A binder for this site has to satisfy two kinds of chemistry at once. The surface mixes greasy side chains with a crowd of lysines and arginines, and the strands beneath offer backbone groups that want hydrogen-bond partners. Grease suits the first, negative charge might suit the second, and small polar groups can reach the backbone. The puzzle is which to put where.

The target is a DUF448 domain-containing protein from Clostridia, and the binder is a nanobody. Nothing here was tested at the bench: structures and binding outcomes alike are a model's predictions.

Target sequence: MPKQPSMRMCIACKKLFNKKDLNRIVRTPAGDVLFDKTGKAAGRGAYICSDPECLKLCVKNRLLNKSFKTNIPQEAYDRLLTDYESK

Starting nanobody: EVQLVESGGGLVQPGGSLRLSCAASGRTSSIVIMAWFRQAPGQEREFVAGISVSVGSTLYADSVRGRFTNSRDNSKNTLYLQMNSLRAEDTAVYYCAASLDEQLPVGSGDELADYWGQGTLVTVSS

Here is the predicted structure of the unmutated complex.
């Protein structure tokens, strides 16, 4: 059966995108928070669009806490921003 | 906890226009995305258009881009789909759908809506 197109909302700007046009952030079972470039990593995902200001806003306002329903340590936010900027 | 009721379907000639409405009631403050899907006989349900409730951002399927306009009246909790330049292939039952902020899918599927209306039929025929 053909699959329906996917859409997700960027958690920062609240705009809608095709899932393929978003960066997925996942929280692993071990509690690590990282970009999931495969789109297939197990766990709850959150989506950020390609605008670099959206990741900065996510880190500044700690938006992943709501997405993952838990307090995400500041170190995890810092690592996400570092990983994004060093690409 | 959310109810969606579609209206406005009917018979229209090719090239014509039709406006669908979807009234939402219940716990509507939890809705973050509203969307239209459609299903022709013997086909899978397909995405047509979506709108982000908080910022009004819209996304359209390629098959309807430029012909359909998705909009929302916050004061009435009502989603509209203005359909212009209708074609025979637009014939389908049109469904309103809504998604909550905390419903992030996992796994391999593209399933995306928490609540569905019962649908309204649009027939495009001469």

Residues are numbered sequentially along each chain. In the starting model, the binder's I33 (CDR1) rests on the target's M9 and L16. From CDR2, S52 hydrogen-bonds to the backbone of K14, V55 lies against K14 and K15, S57 bonds to the backbone of L16, and L59 covers M7, F17 and N18. Framework residue F47 also meets M7. The long CDR3 adds no steady contact.

The first candidate is S54Y + V55I, both in CDR2. It has been scored against the starting design, and its predicted binding was judged equivalent. S54 sits only near the target's K14, while Y54 reaches both M9 and K14. I55 keeps V55's contacts with K14 and K15. Meanwhile S57 loses its contacts with K15 and L16, so gains and losses may roughly cancel. The start remains the running best.

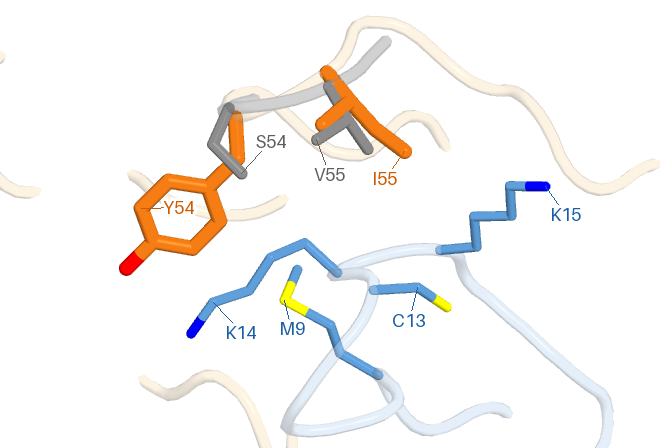
S54Y and V55I beside the target's M9, C13, K14 and K15, with old side chains in gray, new ones in orange and target residues in blue. In every panel, a dashed line is a polar contact in that particular model; some don't hold up in repeat predictions, and the text doesn't count them.

Next comes S52I + E102Q, in CDR2 and CDR3. As long as this pair is included, the binder is predicted to fall far short of the running best. S52 had bonded to K14's backbone and touched L16; E102 hovered near K66 and S67. The model cannot place the variant reliably, so there are no new contacts to read. Isoleucine's side chain cannot make a hydrogen bond, which may be part of the problem, but the two replacements were not separated. Neither is kept.

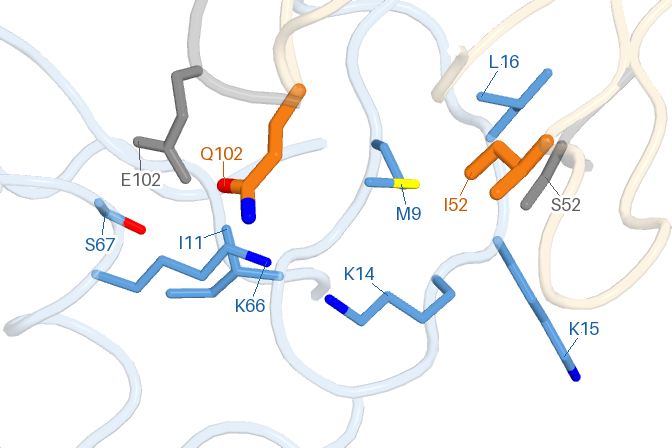
S52I and E102Q, laid onto the earlier design's pose, near the target's M9, I11, K14, K15, L16, K66 and S67.

D110G + L112R changes two CDR3 positions. Flagging this one as probably indistinguishable from the running best, by the model's estimate. D110 was merely close to the target's S6 and L112 had no steady contact; G110 and R112 have none either. Elsewhere in CDR3, E102 pairs backbone to backbone with M9, V106 meets P5, and G107's backbone bonds to Q4. The contacts don't explain why these additions bring no benefit. The start stays in place.

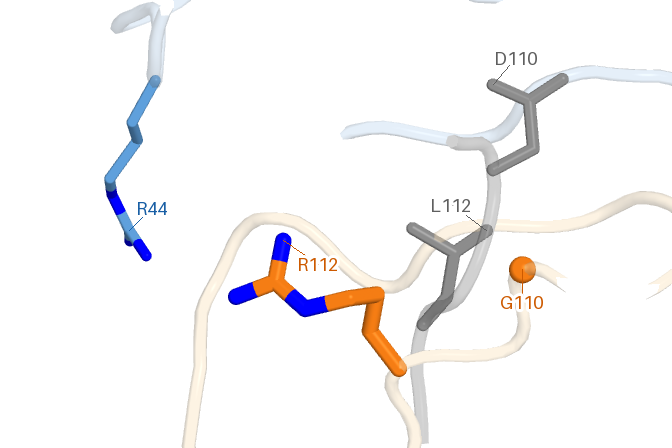
D110G and L112R near the target's R44, with the old binder laid onto the new pose.

E102D + G107D also falls in CDR3. E102D + G107D vs. the running best (predicted binding): advantage to the variant. D102 now touches M9 and forms a salt bridge with K14. D107, where glycine had no steady contact, meets P5 and M7 and hydrogen-bonds to the backbone of S6 and M7. The pose shifts too, bringing Q103 onto R44 and the backbone of G45, while L59 lets go of N18. Acids facing a basic surface are a plausible reason, though credit can't be divided between them. Both replacements carry forward in the new running best.

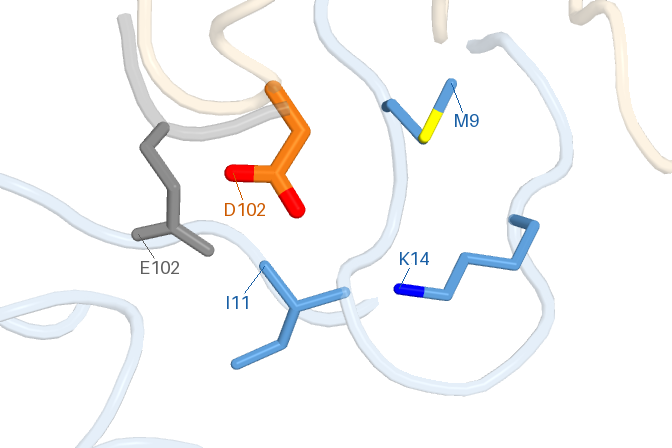
E102D near the target's M9, I11 and K14, with the old binder laid onto the new pose.

D102E + Q103M yields a binder that, compared to the running best, is predicted to grip the target less firmly. E102 retains the contact with M9 and the salt bridge with K14. M103, however, has no steady contact, where Q103 had bonded to R44 and to the backbone of G45 and S67. The pose moves, and V106 loses its backbone pairing with M7. Methionine's poor hydrogen-bonding ability probably contributes, but the pair was tested together. The running best is unchanged.

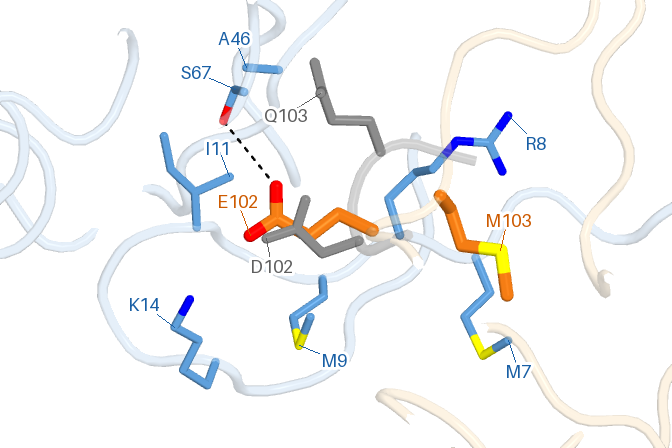
D102E and Q103M near the target's M7, R8, M9, I11, K14, A46 and S67.

V55T + L104S pairs a CDR2 replacement with one in CDR3. Scored against the running best, its predicted binding was judged worse. T55 gains a hydrogen bond to K14's backbone but gives up V55's contact with K15. S104 touches Y47, where L104 had only been near M7 and R8. As the pose shifts, Q103 loses its bonds to R44 and G45, and L59 leaves L16. Threonine is more polar than valine, which may suit this spot less well. Neither replacement is kept.

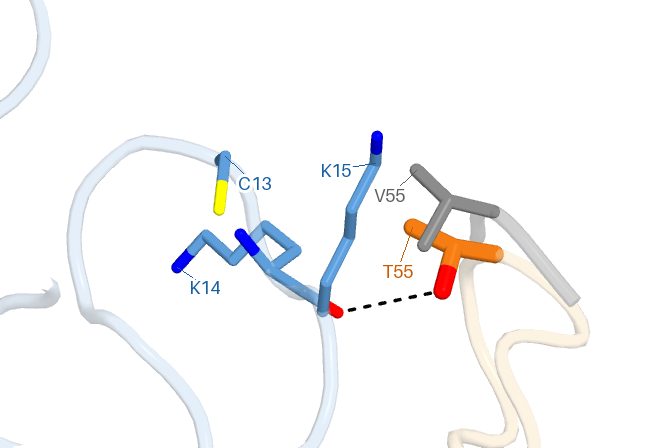
V55T near the target's C13, K14 and K15.

D101A + P105K stays within CDR3. As long as this pair is included, the binder is expected to underperform the running best. D101 had a salt bridge with R44, and A101 has no steady contact. P105 sat on R8; K105 still does, but now sets one positive charge near another. D102 also loses its salt bridge with K14, and L59 loses L16 and F17, despite new contacts from V32 to M9 and Q103 to R8. Losing an acid and adding a lysine both look unhelpful on a basic surface. The running best holds.

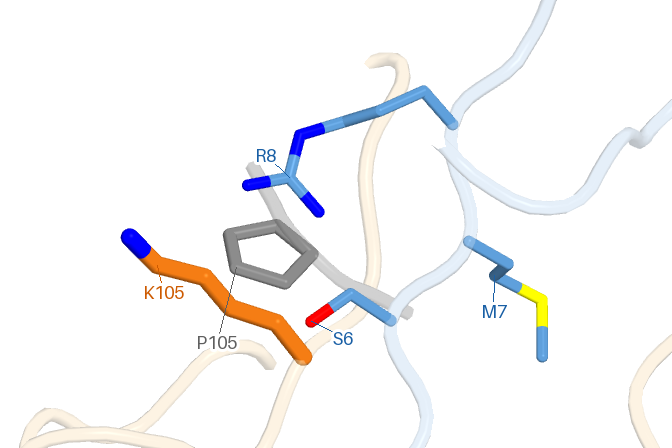
P105K near the target's S6, M7 and R8.

V32I + Q103D joins CDR1 and CDR3. Flagging it as probably looser than the running best, on the model's reading. I32 settles on M9, which V32 had only approached. D103 makes a salt bridge with R44 but gives up Q103's contact with S67 and its bonds to the backbone of G45 and S67. I33 also leaves M9, and D102 loses K14. One likely reading is that a single charge pair does not replace glutamine's wider set of bonds. The running best is retained.

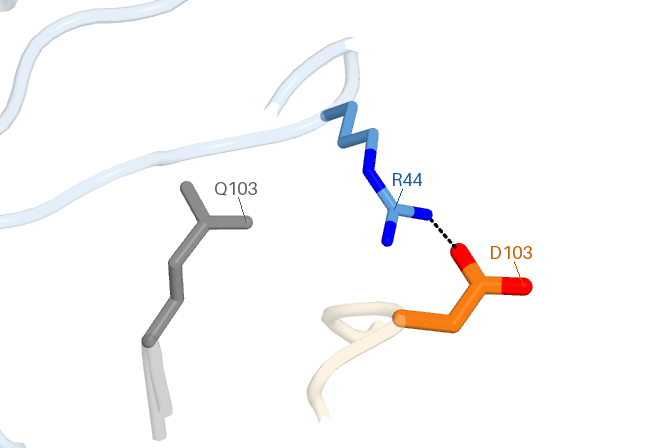
Q103D near the target's R44, with the old binder laid onto the new pose.

I33Q + G50F touches CDR1 and CDR2. I33Q + G50F vs. the running best (predicted binding): a large advantage to the running best. I33 had rested on M9, with G50 close to L16. The variant has no reliable placement, so its contacts can't be compared. Polar glutamine is a poor match for a greasy patch, and phenylalanine is far bulkier than glycine; either could matter. Both are dropped.

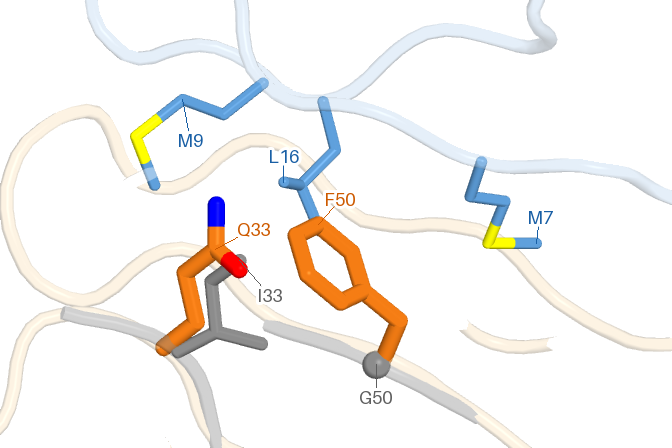
I33Q and G50F, laid onto the earlier design's pose, near the target's M7, M9 and L16.

S99V + D114F, at two further CDR3 positions, yields a binder that, compared to the running best, is predicted to grip the target more firmly. Position 99 has no steady contact before or after. D114 had none either, but F114 meets P5. In the shifted pose, I33 gains M7, while F37 and F47 also reach P5. The price is the salt bridges from D101 to R44 and D102 to K14, plus L59's contact with L16. Aromatic rings often suit proline, a plausible reason here, though V99 was not tested alone. Both replacements join the running best.

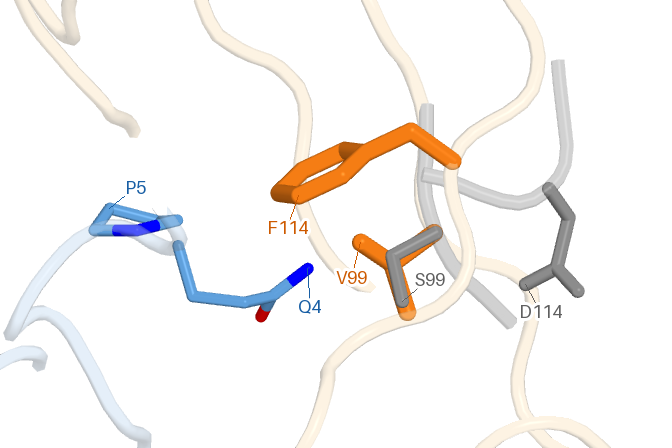
S99V and D114F near the target's Q4 and P5, with the old binder laid onto the new pose.

V55A + D110S spans CDR2 and CDR3. It has been scored against the running best, and its predicted binding was judged far worse. A55 still touches K14 and K15, though with a smaller side chain. In this pose D110 had salt bridges with R8 and K19 and a hydrogen bond to Y47. S110 keeps only the backbone bond to R8. Serine carries no charge to replace those salt bridges, a likely factor, but alanine may share the blame. Neither is kept.

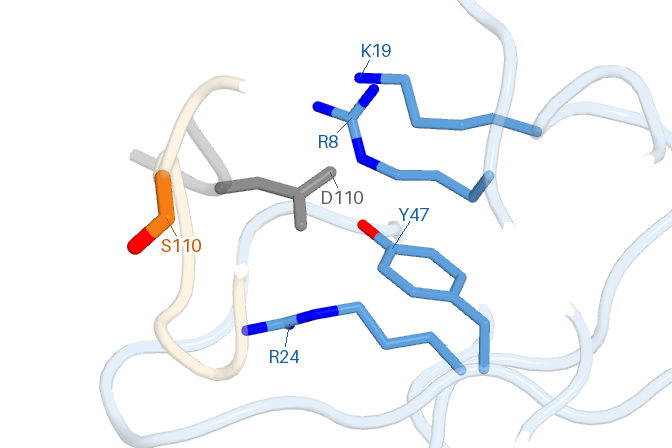
D110S near the target's R8, K19, R24 and Y47.

S52E + F114G again pairs CDR2 with CDR3. As long as it is included, the binder is predicted to trail the running best by a wide margin. E52 touches M9 and L16 but loses S52's bond to K14's backbone. G114 has no steady contact, so F114's hold on P5 is gone. I33 leaves M9 and V55 leaves K15, while D107 gains Y47. Glycine has no side chain to cover the proline, which probably hurts, though the larger, charged E52 may too. The running best stands.

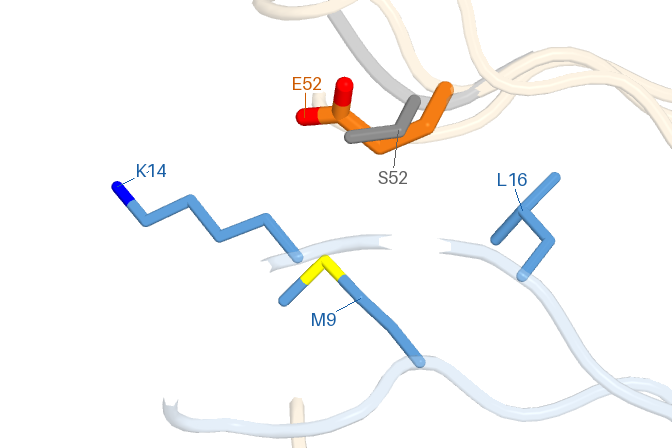
S52E near the target's M9, K14 and L16.

S57L + D102N is the next CDR2 and CDR3 pair. Flagging it as probably much looser than the running best, according to the model. L57 keeps the contact with K15 but loses the hydrogen bond to L16's backbone, which leucine's side chain cannot make. D102 was only near K69 in this pose, and N102 has no steady contact. I33 also loses M7, and D110 loses its salt bridge with R8. V106's new contacts with R44 and G45 evidently don't compensate. Neither replacement carries forward.

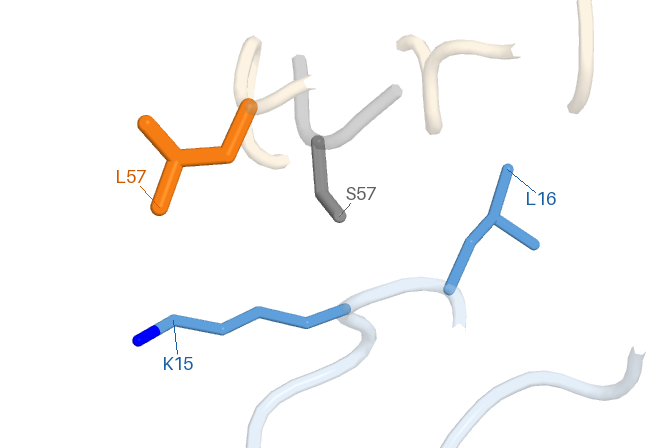
S57L near the target's K15 and L16.

D107S + E111D modifies two CDR3 acids. D107S + E111D vs. the running best (predicted binding): a tie. D107 had a salt bridge with R44, whereas S107 only comes near it. D111 keeps E111's contact with Q4. Losing a salt bridge at no predicted cost suggests that this one contributes little, although the shorter acid at 111 could be offsetting it. The running best is left as it was.

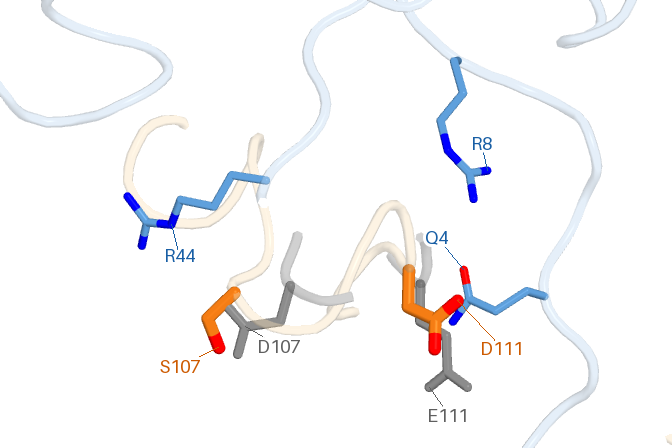
D107S and E111D near the target's Q4, R8 and R44.

I33M + L59H swaps residues in CDR1 and CDR2. It yields a binder that, compared to the running best, is predicted to grip the target far less firmly. I33 had covered M7, M9 and L16; L59 had covered M7, F17 and N18. The model finds no dependable placement for the variant. Histidine is more polar than leucine, a possible cause, while methionine is still greasy but shaped differently. The test can't tell them apart, and both are set aside.

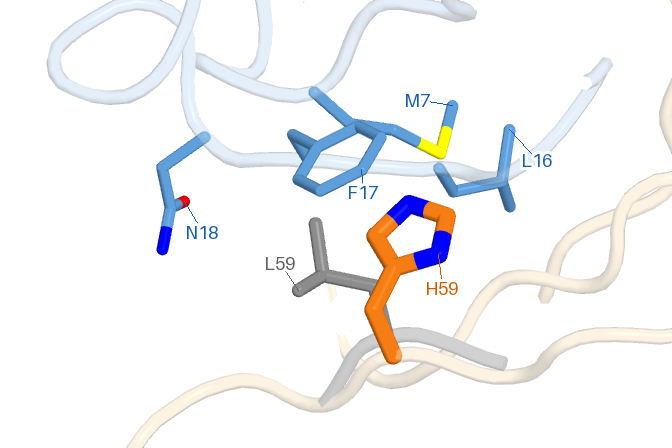
L59H, laid onto the earlier design's pose, near the target's M7, L16, F17 and N18.

S57E + L59Q works entirely in CDR2. Scored against the running best, its predicted binding was judged far worse. S57 had touched K15 and bonded to L16's backbone, with L59 on M7, F17 and N18. Again the variant can't be placed with confidence. Glutamine brings polarity to a greasy contact, which may hurt, and glutamate's negative charge near K15 is evidently no rescue. The running best is untouched.

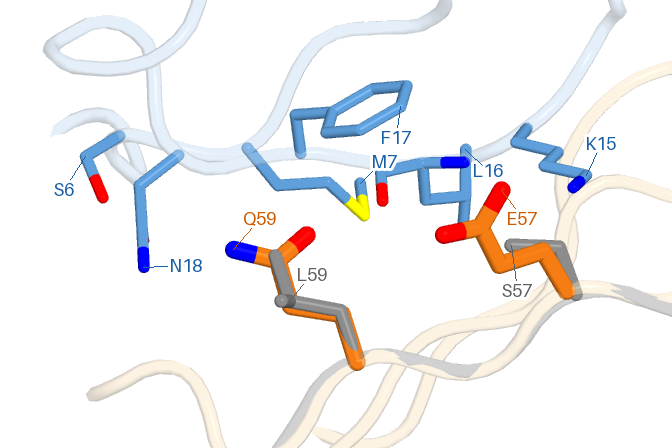
S57E and L59Q, laid onto the earlier design's pose, near the target's S6, M7, K15, L16, F17 and N18.

D110W + L112N returns to CDR3. As long as this pair is included, the binder is expected to underperform the running best. W110 touches P5 and R8 but loses D110's salt bridges with R8 and K19. N112 has no steady contact, where L112 had met R8 and bonded through its backbone to Q4. The pose shifts, and F114 leaves P5, even as D107 gains R24 and Y47. Tryptophan's bulk does not replace the aspartate's charge, which may be the reason. Neither is adopted.

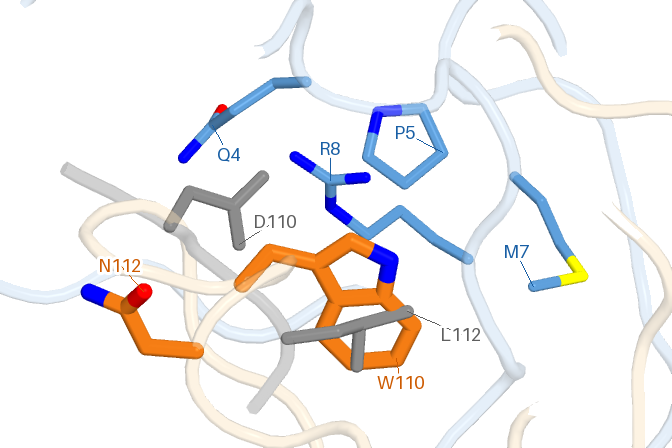
D110W and L112N near the target's Q4, P5, M7 and R8, with the old binder laid onto the new pose.

S108T + D110F makes two more CDR3 replacements. Flagging it as probably looser than the running best, in the model's view. S108 had been near A42 and G43, and T108 is merely near R44. F110 keeps the backbone bond to R8 but loses the salt bridges with R8 and K19 and the contacts with Y47. The missing charge is the likelier cause, since position 108 had little contact to lose. The running best continues.

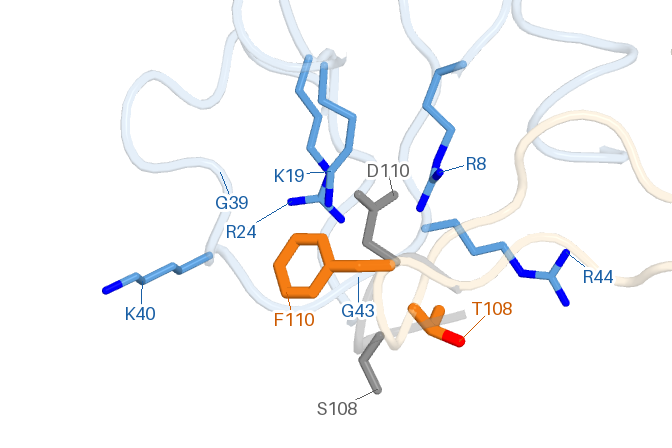
S108T and D110F near the target's R8, K19, R24, G39, K40, G43 and R44.

L112Q + F114I sits toward the end of CDR3. L112Q + F114I vs. the running best (predicted binding): a large advantage to the running best. Q112 still touches R8 but loses the backbone bond to Q4. I114 still touches P5, yet F47 no longer does, and L59 trades M7 for L16. Isoleucine lacks an aromatic ring and glutamine is more polar than leucine; either might account for the drop. Neither is kept.

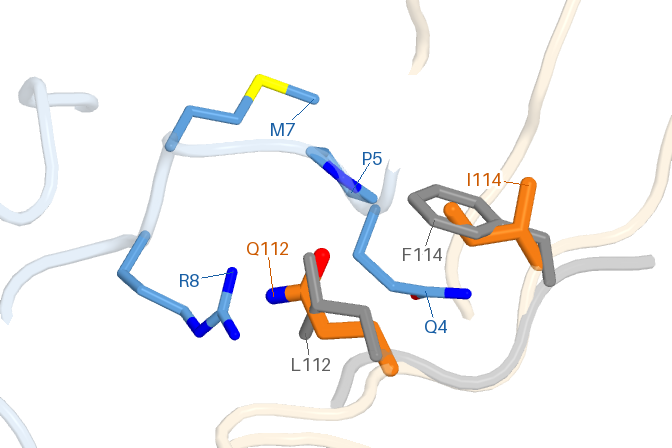
L112Q and F114I near the target's Q4, P5, M7 and R8.

The overall best is therefore the design carrying E102D, G107D, S99V and D114F. It is predicted to bind far better than the start, with moderate confidence in its modelled interface.

Final design: EVQLVESGGGLVQPGGSLRLSCAASGRTSSIVIMAWFRQAPGQEREFVAGISVSVGSTLYADSVRGRFTNSRDNSKNTLYLQMNSLRAEDTAVYYCAAVLDDQLPVDSGDELAFYWGQGTLVTVSS

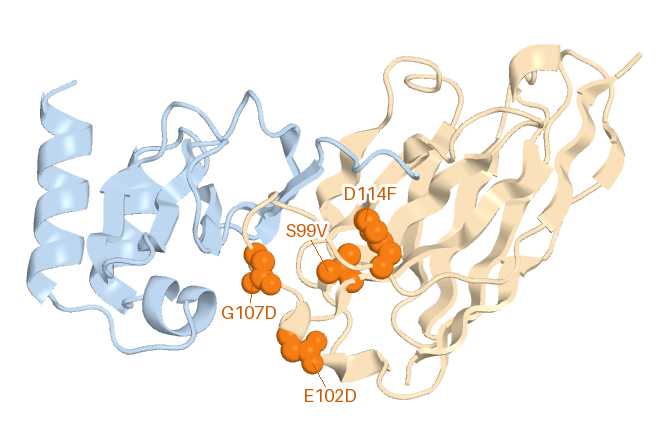
The whole final complex, with the target in pale blue, the binder in pale orange and the side chains that differ from the start as orange spheres.

What does this target want from a binder? The predictions favor a greasy core, with I33 over M7, M9 and L16, and L59 over M7, F17 and N18. Every replacement tried at either position scored far worse, always alongside another edit. Beside them, S52 and S57 should stay small and polar to bond with the backbone of K14 and L16; greasy and acidic substitutes both fared badly, again in pairs. Position 55 favors a branched, greasy side chain: isoleucine held level in its pair, while pairs with threonine or alanine lost ground.

In CDR3, the predictions favor an acid at 110 once the pose lets it reach R8 and K19. Glycine was tolerated before that, but serine, tryptophan and phenylalanine all came with losses afterward. F114 is the favored partner for P5, and L112 is best left greasy in this pose. The acid at 107 arrived with an improvement yet later seemed dispensable, and the case for D102 is similarly entangled with its partners. V99 touches nothing steadily, so its value is unknown.

The things to avoid are polar side chains in the greasy core, lost backbone bonds in CDR2, and extra positive charge near R8. Negative charge helps only in the right place: it did not rescue positions 52, 57 or 103.